# Substitutions in a nanobody against a four-helix bundle protein

The target was a four-helix bundle protein from Flavobacteriaceae: MKDQKFDLEDRLVDFAVSAAIFCRDLPNDSVGVYYGNQLLRSSGSAALNFGELQGTNSDRDFIHKAGLSLKELKESRVNLKILKKLEYANTQKSEGLQDEAEQLIKIIATIIKNKKG

The starting binder was a 120-residue nanobody: QLQLVESGGGLVQAGGSLRLSCTASGRISLAGWFRQGPGKEREFVARINGNLDTTYYADSVKGRFTISRDNAKNTLYLQMNSLKSEDTAVYYCAAIGPDDAPARWSEYSWGKGTRVTVSS

The predicted pose of the binder on its target:
Amino acid sequence: MKDQKFDLEDRLVDFAVSAAIFCRDLPNDSVGVYYGNQLLRSSGSAALNFGELQGTNSDRDFIHKAGLSLKELKESRVNLKILKKLEYANTQKSEGLQDEAEQLIKIIATIIKNKKG
Amino acid sequence: QLQLVESGGGLVQAGGSLRLSCTASGRISLAGWFRQGPGKEREFVARINGNLDTTYYADSVKGRFTISRDNAKNTLYLQMNSLKSEDTAVYYCAAIGPDDAPARWSEYSWGKGTRVTVSS
Repeated sequence: MKDQKFDLEDRLVDFAVSAAIFCRDLPNDSVGVYYGNQLLRSSGSAALNFGELQGTNSDRDFIHKAGLSLKELKESRVNLKILKKLEYANTQKSEGLQDEAEQLIKIIATIIKNKKG
Repeated sequence: QLQLVESGGGLVQAGGSLRLSCTASGRISLAGWFRQGPGKEREFVARINGNLDTTYYADSVKGRFTISRDNAKNTLYLQMNSLKSEDTAVYYCAAIGPDDAPARWSEYSWGKGTRVTVSS
């Protein structure tokens, strides 16, 4: 079996899709709209930035793009914590998204560390 | 690192059903089933993301196989229905726990496999 990183890209896409579905169920008030839009942007950007890693021509460019993905995941995690404390959404879904973000953060941080050598 | 033990393999007639189990030594966050048929490379069958409650299937098994898990028992399942001769393979489970950080399937914990033979 080829050892492919496409399962990590797919995992980030799944995170973005699950976050988007989660956002649809938020209350449609100014708080829900604000944090929902922020989560949509950050979770989507995490996947998009990671998807660009295959096109990088140098370790420096790779580390930069992976760092952008990592930053967006950390932002997503904080946003999810805020929404949970606000009691704005299903507790099980918000905790699952947080746990996934935490694991993705660890994975990408390890990839960056290994690339820096 | 998780230790994984598959069970439930056996001989079954085409059109029949079989349920595979994979018991883990701890909590599972991401897991899947793979299979290796005679003379073939190991191929993806199904995966489940326990954090998101999402599942995905290879096209060849979609609609016939169902992956699921029981968190209380740290057990992953593969329900296989409408079995065909081409489903004959050794089935492997792979999984990681919540503290693991692998980027590749090869870095996951793997069971030793359970054999499924589908007779015509």

The site spanned two helical stretches of the target. One supplied Asp7, Arg11, Asp14 and Ser18, and the other Leu97, Asp99, Glu100, Gln103, Lys106 and Ile107. The nanobody met them mainly through its second and third binding loops, CDR2 and CDR3. Numbering is sequential along each chain and follows no antibody convention.

All structures and binding outcomes here are computer predictions, not measurements. Each round modified the best design so far, called the template, and was judged against it.

Round 1. The predicted effect of Leu52 to His on binding was strongly negative. In CDR2, the leucine had rested against target Asp14, Ser18, Leu97 and Glu100, bridging both helices. With histidine, the nanobody could not be placed reliably, suggesting that a flat, polar ring was a poor replacement for a branched hydrocarbon.

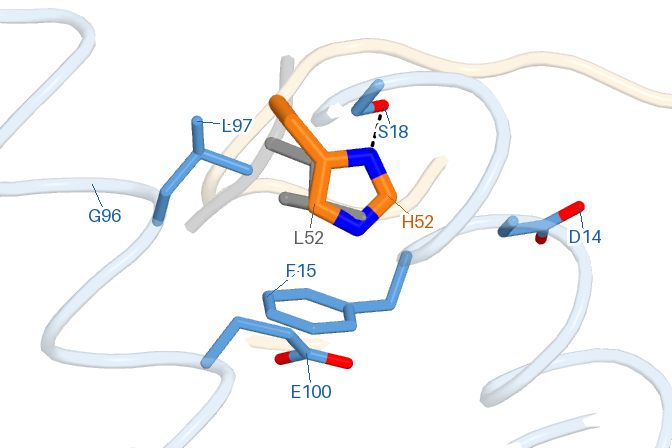
Leu52 to His, with the old side chain gray, the new one orange, and target residues including Asp14, Ser18, Leu97 and Glu100 blue. Each close-up shows one of several predicted models, with close polar atoms joined by dashes; the text follows the consensus of the predictions, so the two can differ.

Round 2. The Leu52 to Phe variant, modelled with the target, was seemingly a much weaker binder. Leucine's packing between the helices gave way to an uncertain arrangement. Since phenylalanine is also hydrophobic, the position probably selected for size and shape as well.

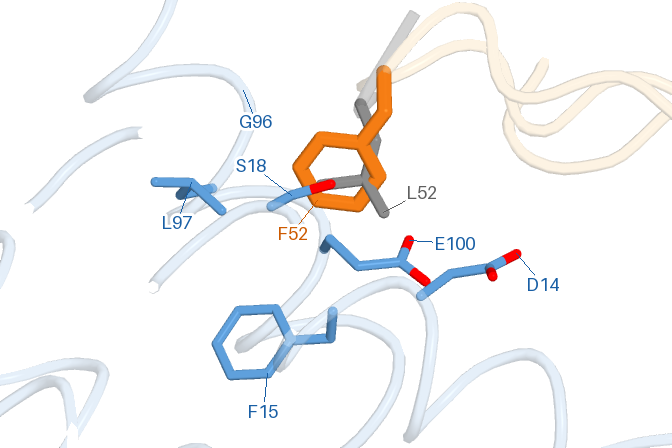
Leu52 to Phe beside target Asp14, Phe15, Ser18 and Leu97.

Round 3. In the Asn49 to Leu variant, predicted recognition of the target was far poorer. This CDR2 asparagine had formed a hydrogen bond to target Glu100, and no dependable complex emerged after its replacement. Leucine is similar in size but cannot donate that bond, a likely cause of the loss.

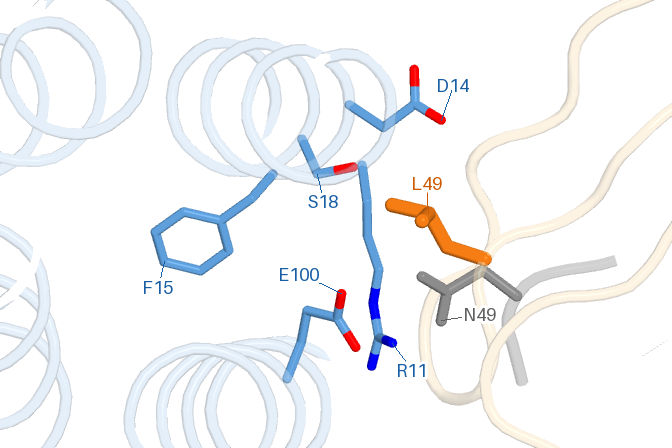
Asn49 to Leu near target Arg11, Asp14 and Glu100.

Round 4. With Arg104 changed to Pro, predicted binding was severely impaired. The CDR3 arginine had leaned on target Asp3, whereas proline found no lasting partner. The nanobody shifted, losing the salt bridge from its Arg47 to target Asp14, the backbone hydrogen bond from Gly97 to target Gln103, and the packing of Ala101 against target Ile107. Proline's constrained backbone may have distorted the loop.

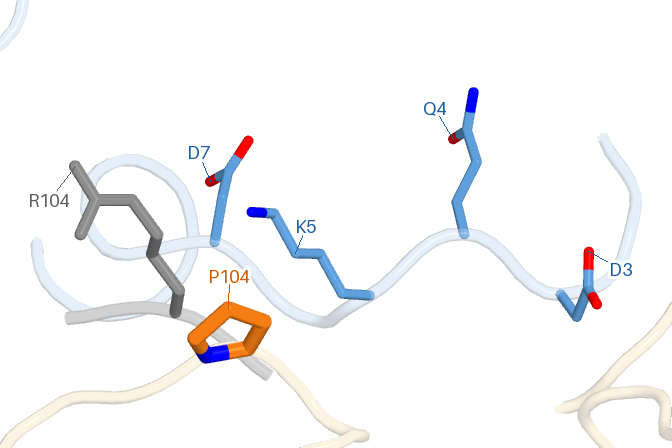
Arg104 to Pro near target Asp3, Gln4, Lys5 and Asp7.

Round 5. What Asn51 to Arg and Leu52 to Asn together did to predicted binding was weaken it greatly. Binder Asn51 had lain against target Asp99 and Glu100, hydrogen bonding to the latter, while Leu52 bridged the helices. Although arginine complements acidic residues in charge, the variant had no well-defined placement. Neither substitution could be blamed individually.

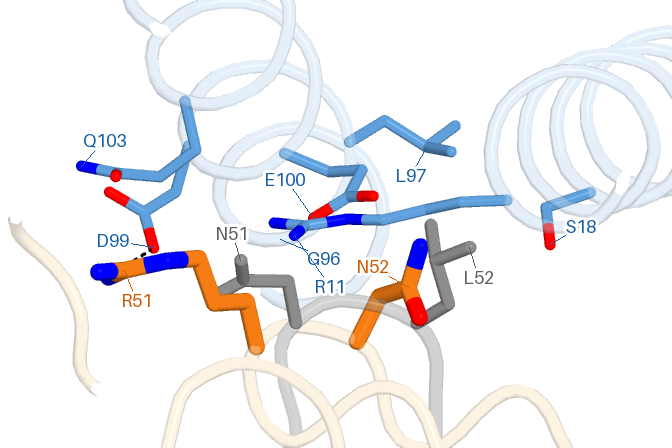
Asn51 to Arg and Leu52 to Asn with target Ser18, Leu97, Asp99 and Glu100.

Round 6. The computed effect of Arg104 to Ser with Tyr108 to Phe was neutral, and the template was kept. Serine only grazed target Phe6 in place of arginine's contact with Asp3, and phenylalanine lost tyrosine's faint contact with target Asp7. Binder Tyr56 also let go of target Asp14. These contacts apparently contributed little.

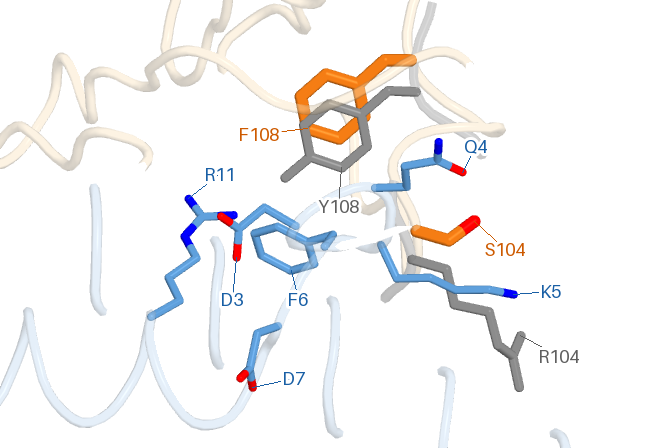
Arg104 to Ser and Tyr108 to Phe with target Asp3, Phe6 and Asp7.

Round 7. The modelled Asn51 to Phe variant appeared to be a far weaker binder. No trustworthy arrangement replaced the one in which asparagine met target Asp99 and Glu100. A nonpolar ring, unable to donate the hydrogen bond, was probably ill suited to these two carboxylates.

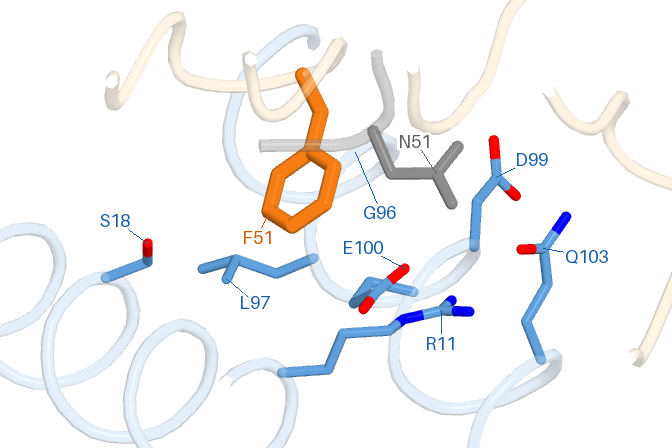
Asn51 to Phe beside target Asp99, Glu100 and Gln103.

Round 8. In the Arg104 to Ala variant, predicted recognition was intact, though with no gain to carry forward. The contact with target Asp3 disappeared, and binder Tyr56 again lost its hydrogen bond and packing with target Asp14. The arginine side chain thus seemed dispensable, supporting a backbone explanation for the earlier proline result.

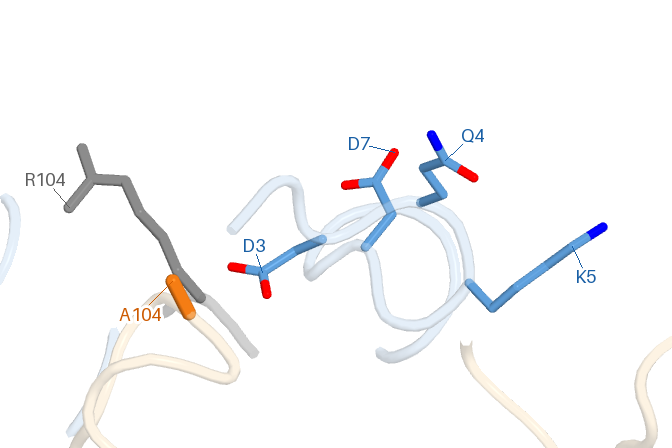
Arg104 to Ala near target Asp3, Gln4, Lys5 and Asp7.

Round 9. With binder Asp99 changed to Glu, computed binding was preserved. Both acids formed a salt bridge from CDR3 to target Lys106, whose flexible side chain could presumably accommodate the extra methylene group. The template retained aspartate.

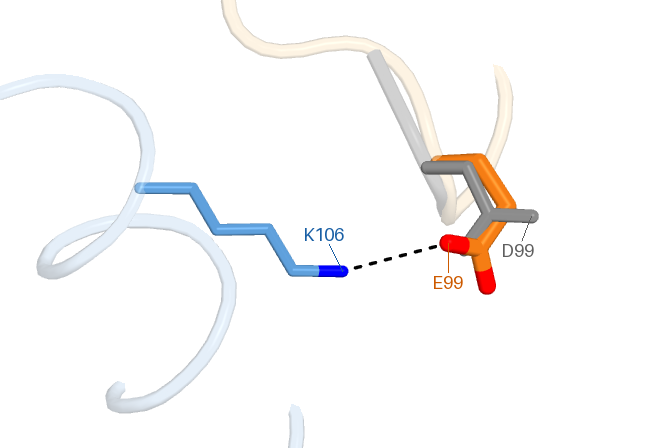
Binder Asp99 to Glu with target Lys106.

Round 10. Leu52 to Gln combined with Ser106 to His was predicted to weaken binding sharply. Leucine had packed across both helices, while the CDR3 serine had merely brushed target Asp3. The variant's position was too uncertain to assign new contacts. Earlier rounds made the loss of leucine the likelier cause, but this pair did not isolate it.

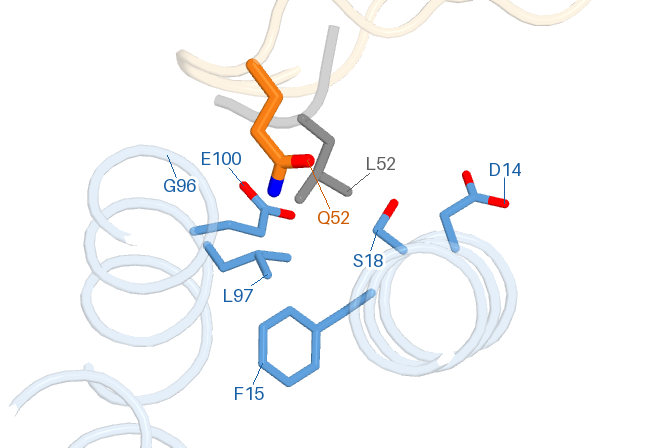
Leu52 to Gln among target Asp14, Ser18, Leu97 and Glu100.

Round 11. The predicted effect of Asn51 to Tyr with Leu52 to Phe was strongly negative. Two bulky rings replaced the residues that had met target Glu100 and its neighbors, and no reliable complex resulted. Phe52 had been very damaging alone, so little could be concluded about the tyrosine.

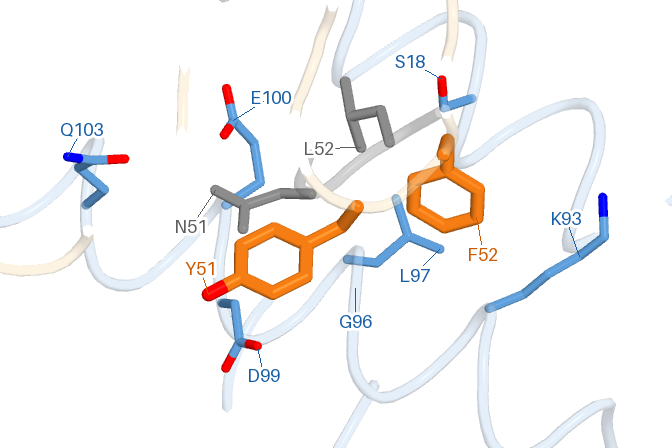
Asn51 to Tyr and Leu52 to Phe, laid onto the earlier design's pose, with target Ser18, Leu97, Asp99 and Glu100.

Round 12. The Asn49 to Gln variant was seemingly a much weaker binder when modelled. Glutamine kept the amide group that had bonded to target Glu100, yet the nanobody found no convincing orientation. Together with the leucine result, this suggested that position 49 needed both polarity and asparagine's shorter reach.

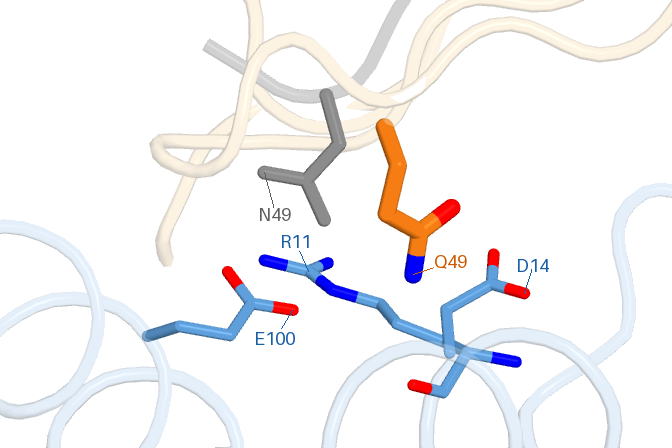
Asn49 to Gln near target Arg11, Asp14 and Glu100.

Round 13. In the Asn51 to His variant, predicted recognition was better, and this design became the template. Histidine maintained the packing against target Asp99 and Glu100 and the hydrogen bond to Glu100, while also reaching Gln103. Unlike phenylalanine, it has a ring that can donate a hydrogen bond, which may explain why it suited this acidic patch.

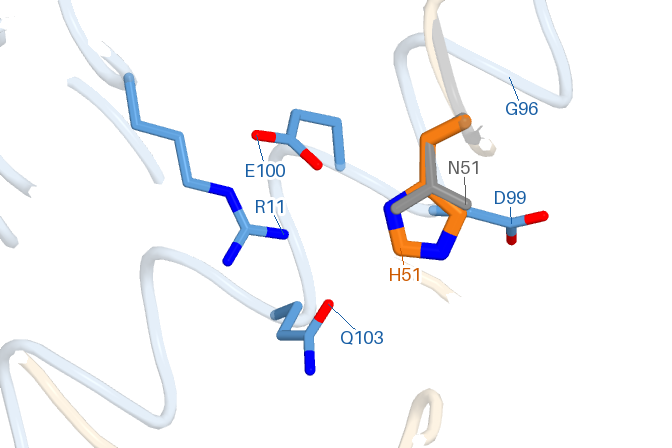
Asn51 to His beside target Asp99, Glu100 and Gln103.

Round 14. With Tyr108 changed to Phe, predicted binding was preserved, and the template stood. Tyrosine's hydrogen bond to target Asp7, present in this template, was exchanged for packing against target Phe6. Binder Arg27, Ala103 and Ser106 gained polar contacts with target Asp99, Phe6 and Asp3, respectively, while binder Pro98 lost its bond to Gln103 and Ala103 its packing against Ile111. The gains and losses may have balanced.

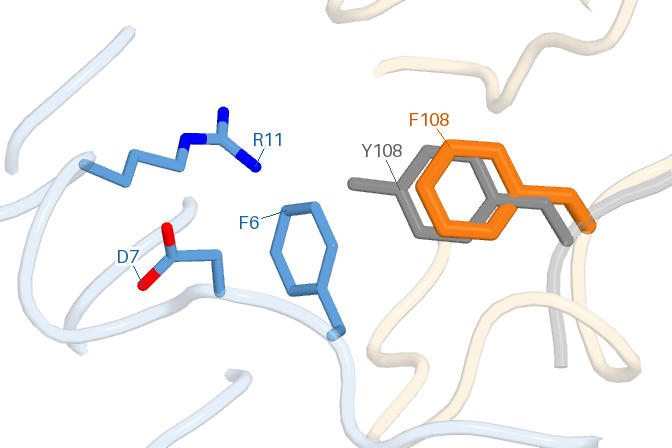
Tyr108 to Phe near target Phe6, Asp7 and Arg11.

Round 15. What His51 to Asn and Pro102 to Ser together did to computed binding was strengthen it, and both entered the template. Position 51 gave up target Gln103 but held Asp99 and Glu100. Serine, like proline, only skimmed target Ile107, although neighboring binder Ala101 now also reached target Thr110. Because Asn51 restored the original residue, Ser102 was the sole difference from the start and accounted for the gain over that design. Removing proline perhaps let CDR3 settle more closely.

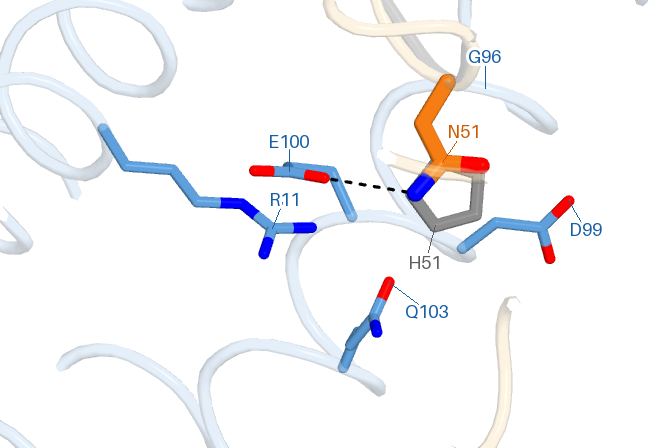
His51 to Asn beside target Asp99, Glu100 and Gln103.

Round 16. The predicted effect of Asn51 to Ser with Gly97 to Ala was strongly negative. Serine still lay against target Asp99 and Glu100, but bonded to Asp99 and Gln103 instead of Glu100. In CDR3, positions 97 and 100 both lost their backbone hydrogen bonds to target Gln103, and binder Leu52 and Trp105 each changed a packing partner. Either the redirected serine bonds or alanine's added methyl group could have been responsible.

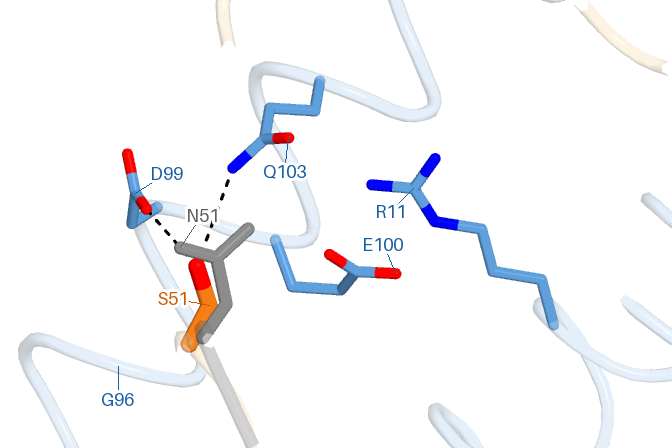
Asn51 to Ser with target Asp99, Glu100 and Gln103.

Round 17. The Ala101 to Gly variant, modelled in the complex, was seemingly a weaker binder. Alanine had nestled against target Ile107 and Thr110, which glycine scarcely reached. The missing methyl group probably cost hydrophobic packing, and glycine may also have loosened the loop.

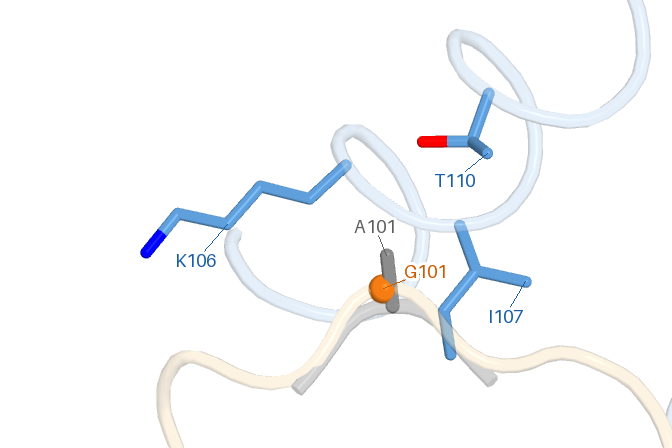
Ala101 to Gly near target Lys106, Ile107 and Thr110.

Round 18. In the Gly50 to Val variant, predicted recognition was better, and valine joined the template. Neither residue made a persistent contact with the target, so direct contacts did not explain the gain. Elsewhere, binder Leu52 added target Phe15, and binder Trp105 traded target Phe6 for packing and a backbone hydrogen bond with Asp7. Valine may have acted indirectly by restricting the shape of CDR2.

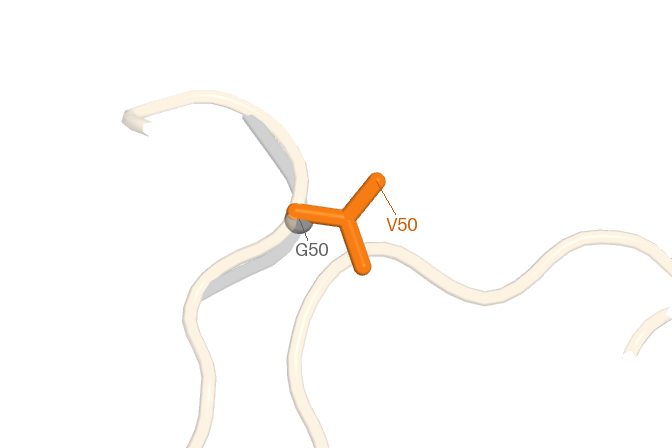
Gly50 to Val, with no target residue close enough to be drawn.

Round 19. With Ala103 changed to Ile, predicted binding was preserved. The larger CDR3 side chain kept alanine's contact with target Leu8 and extended to Ile111. Binder Arg47 gained packing against target Phe6, but Trp105 lost its backbone bond and packing with target Asp7, possibly offsetting the additions. The template retained alanine.

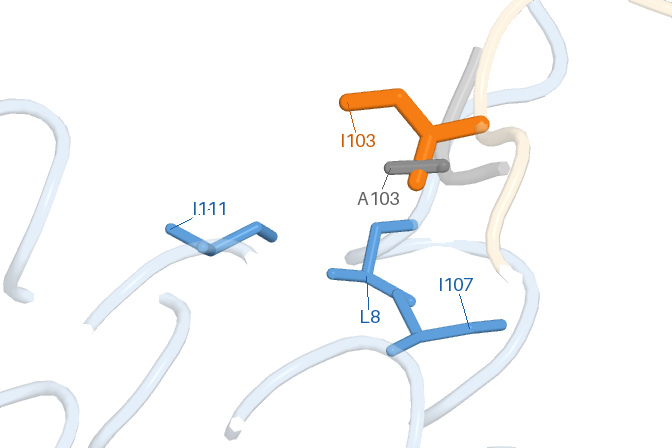
Ala103 to Ile among target Leu8, Ile107 and Ile111.

The best design was the template from round 18, which differed from the start only by Gly50 to Val and Pro102 to Ser. It was predicted to bind far better, with a confidently modelled interface.

Its sequence was: QLQLVESGGGLVQAGGSLRLSCTASGRISLAGWFRQGPGKEREFVARINVNLDTTYYADSVKGRFTISRDNAKNTLYLQMNSLKSEDTAVYYCAAIGPDDASARWSEYSWGKGTRVTVSS

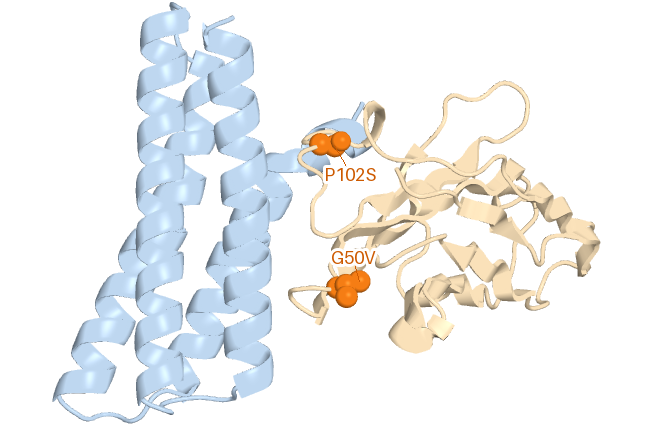
The final complex, with the target pale blue, the nanobody pale orange, and the substituted side chains Val50 and Ser102 as orange spheres.

The predictions favored a closely fitted CDR2 against this target. Binder position 52 called for leucine between the helices, position 49 for a short amide directed at target Glu100, and position 51 for a donor to the same carboxylate, either asparagine or histidine. In CDR3, they favored alanine over glycine at 101, against target Ile107 and Thr110, and accepted either acid at 99 opposite target Lys106. The best model also joined binder Arg47 to target Asp14, Trp105 to target Asp7, and Ser29 and the backbones of Gly97 and Asp100 to target Gln103, although no substitution tested these individually.

The lasting predicted gains came from valine at 50 and serine at 102, beside the main contact residues. Positions 103, 104 and 108 tolerated some change without benefit. The predictions argued against aromatic or polar replacements for Leu52, a longer or nonpolar residue at 49, phenylalanine at 51, proline at 104, and the pairing of Ser51 with Ala97.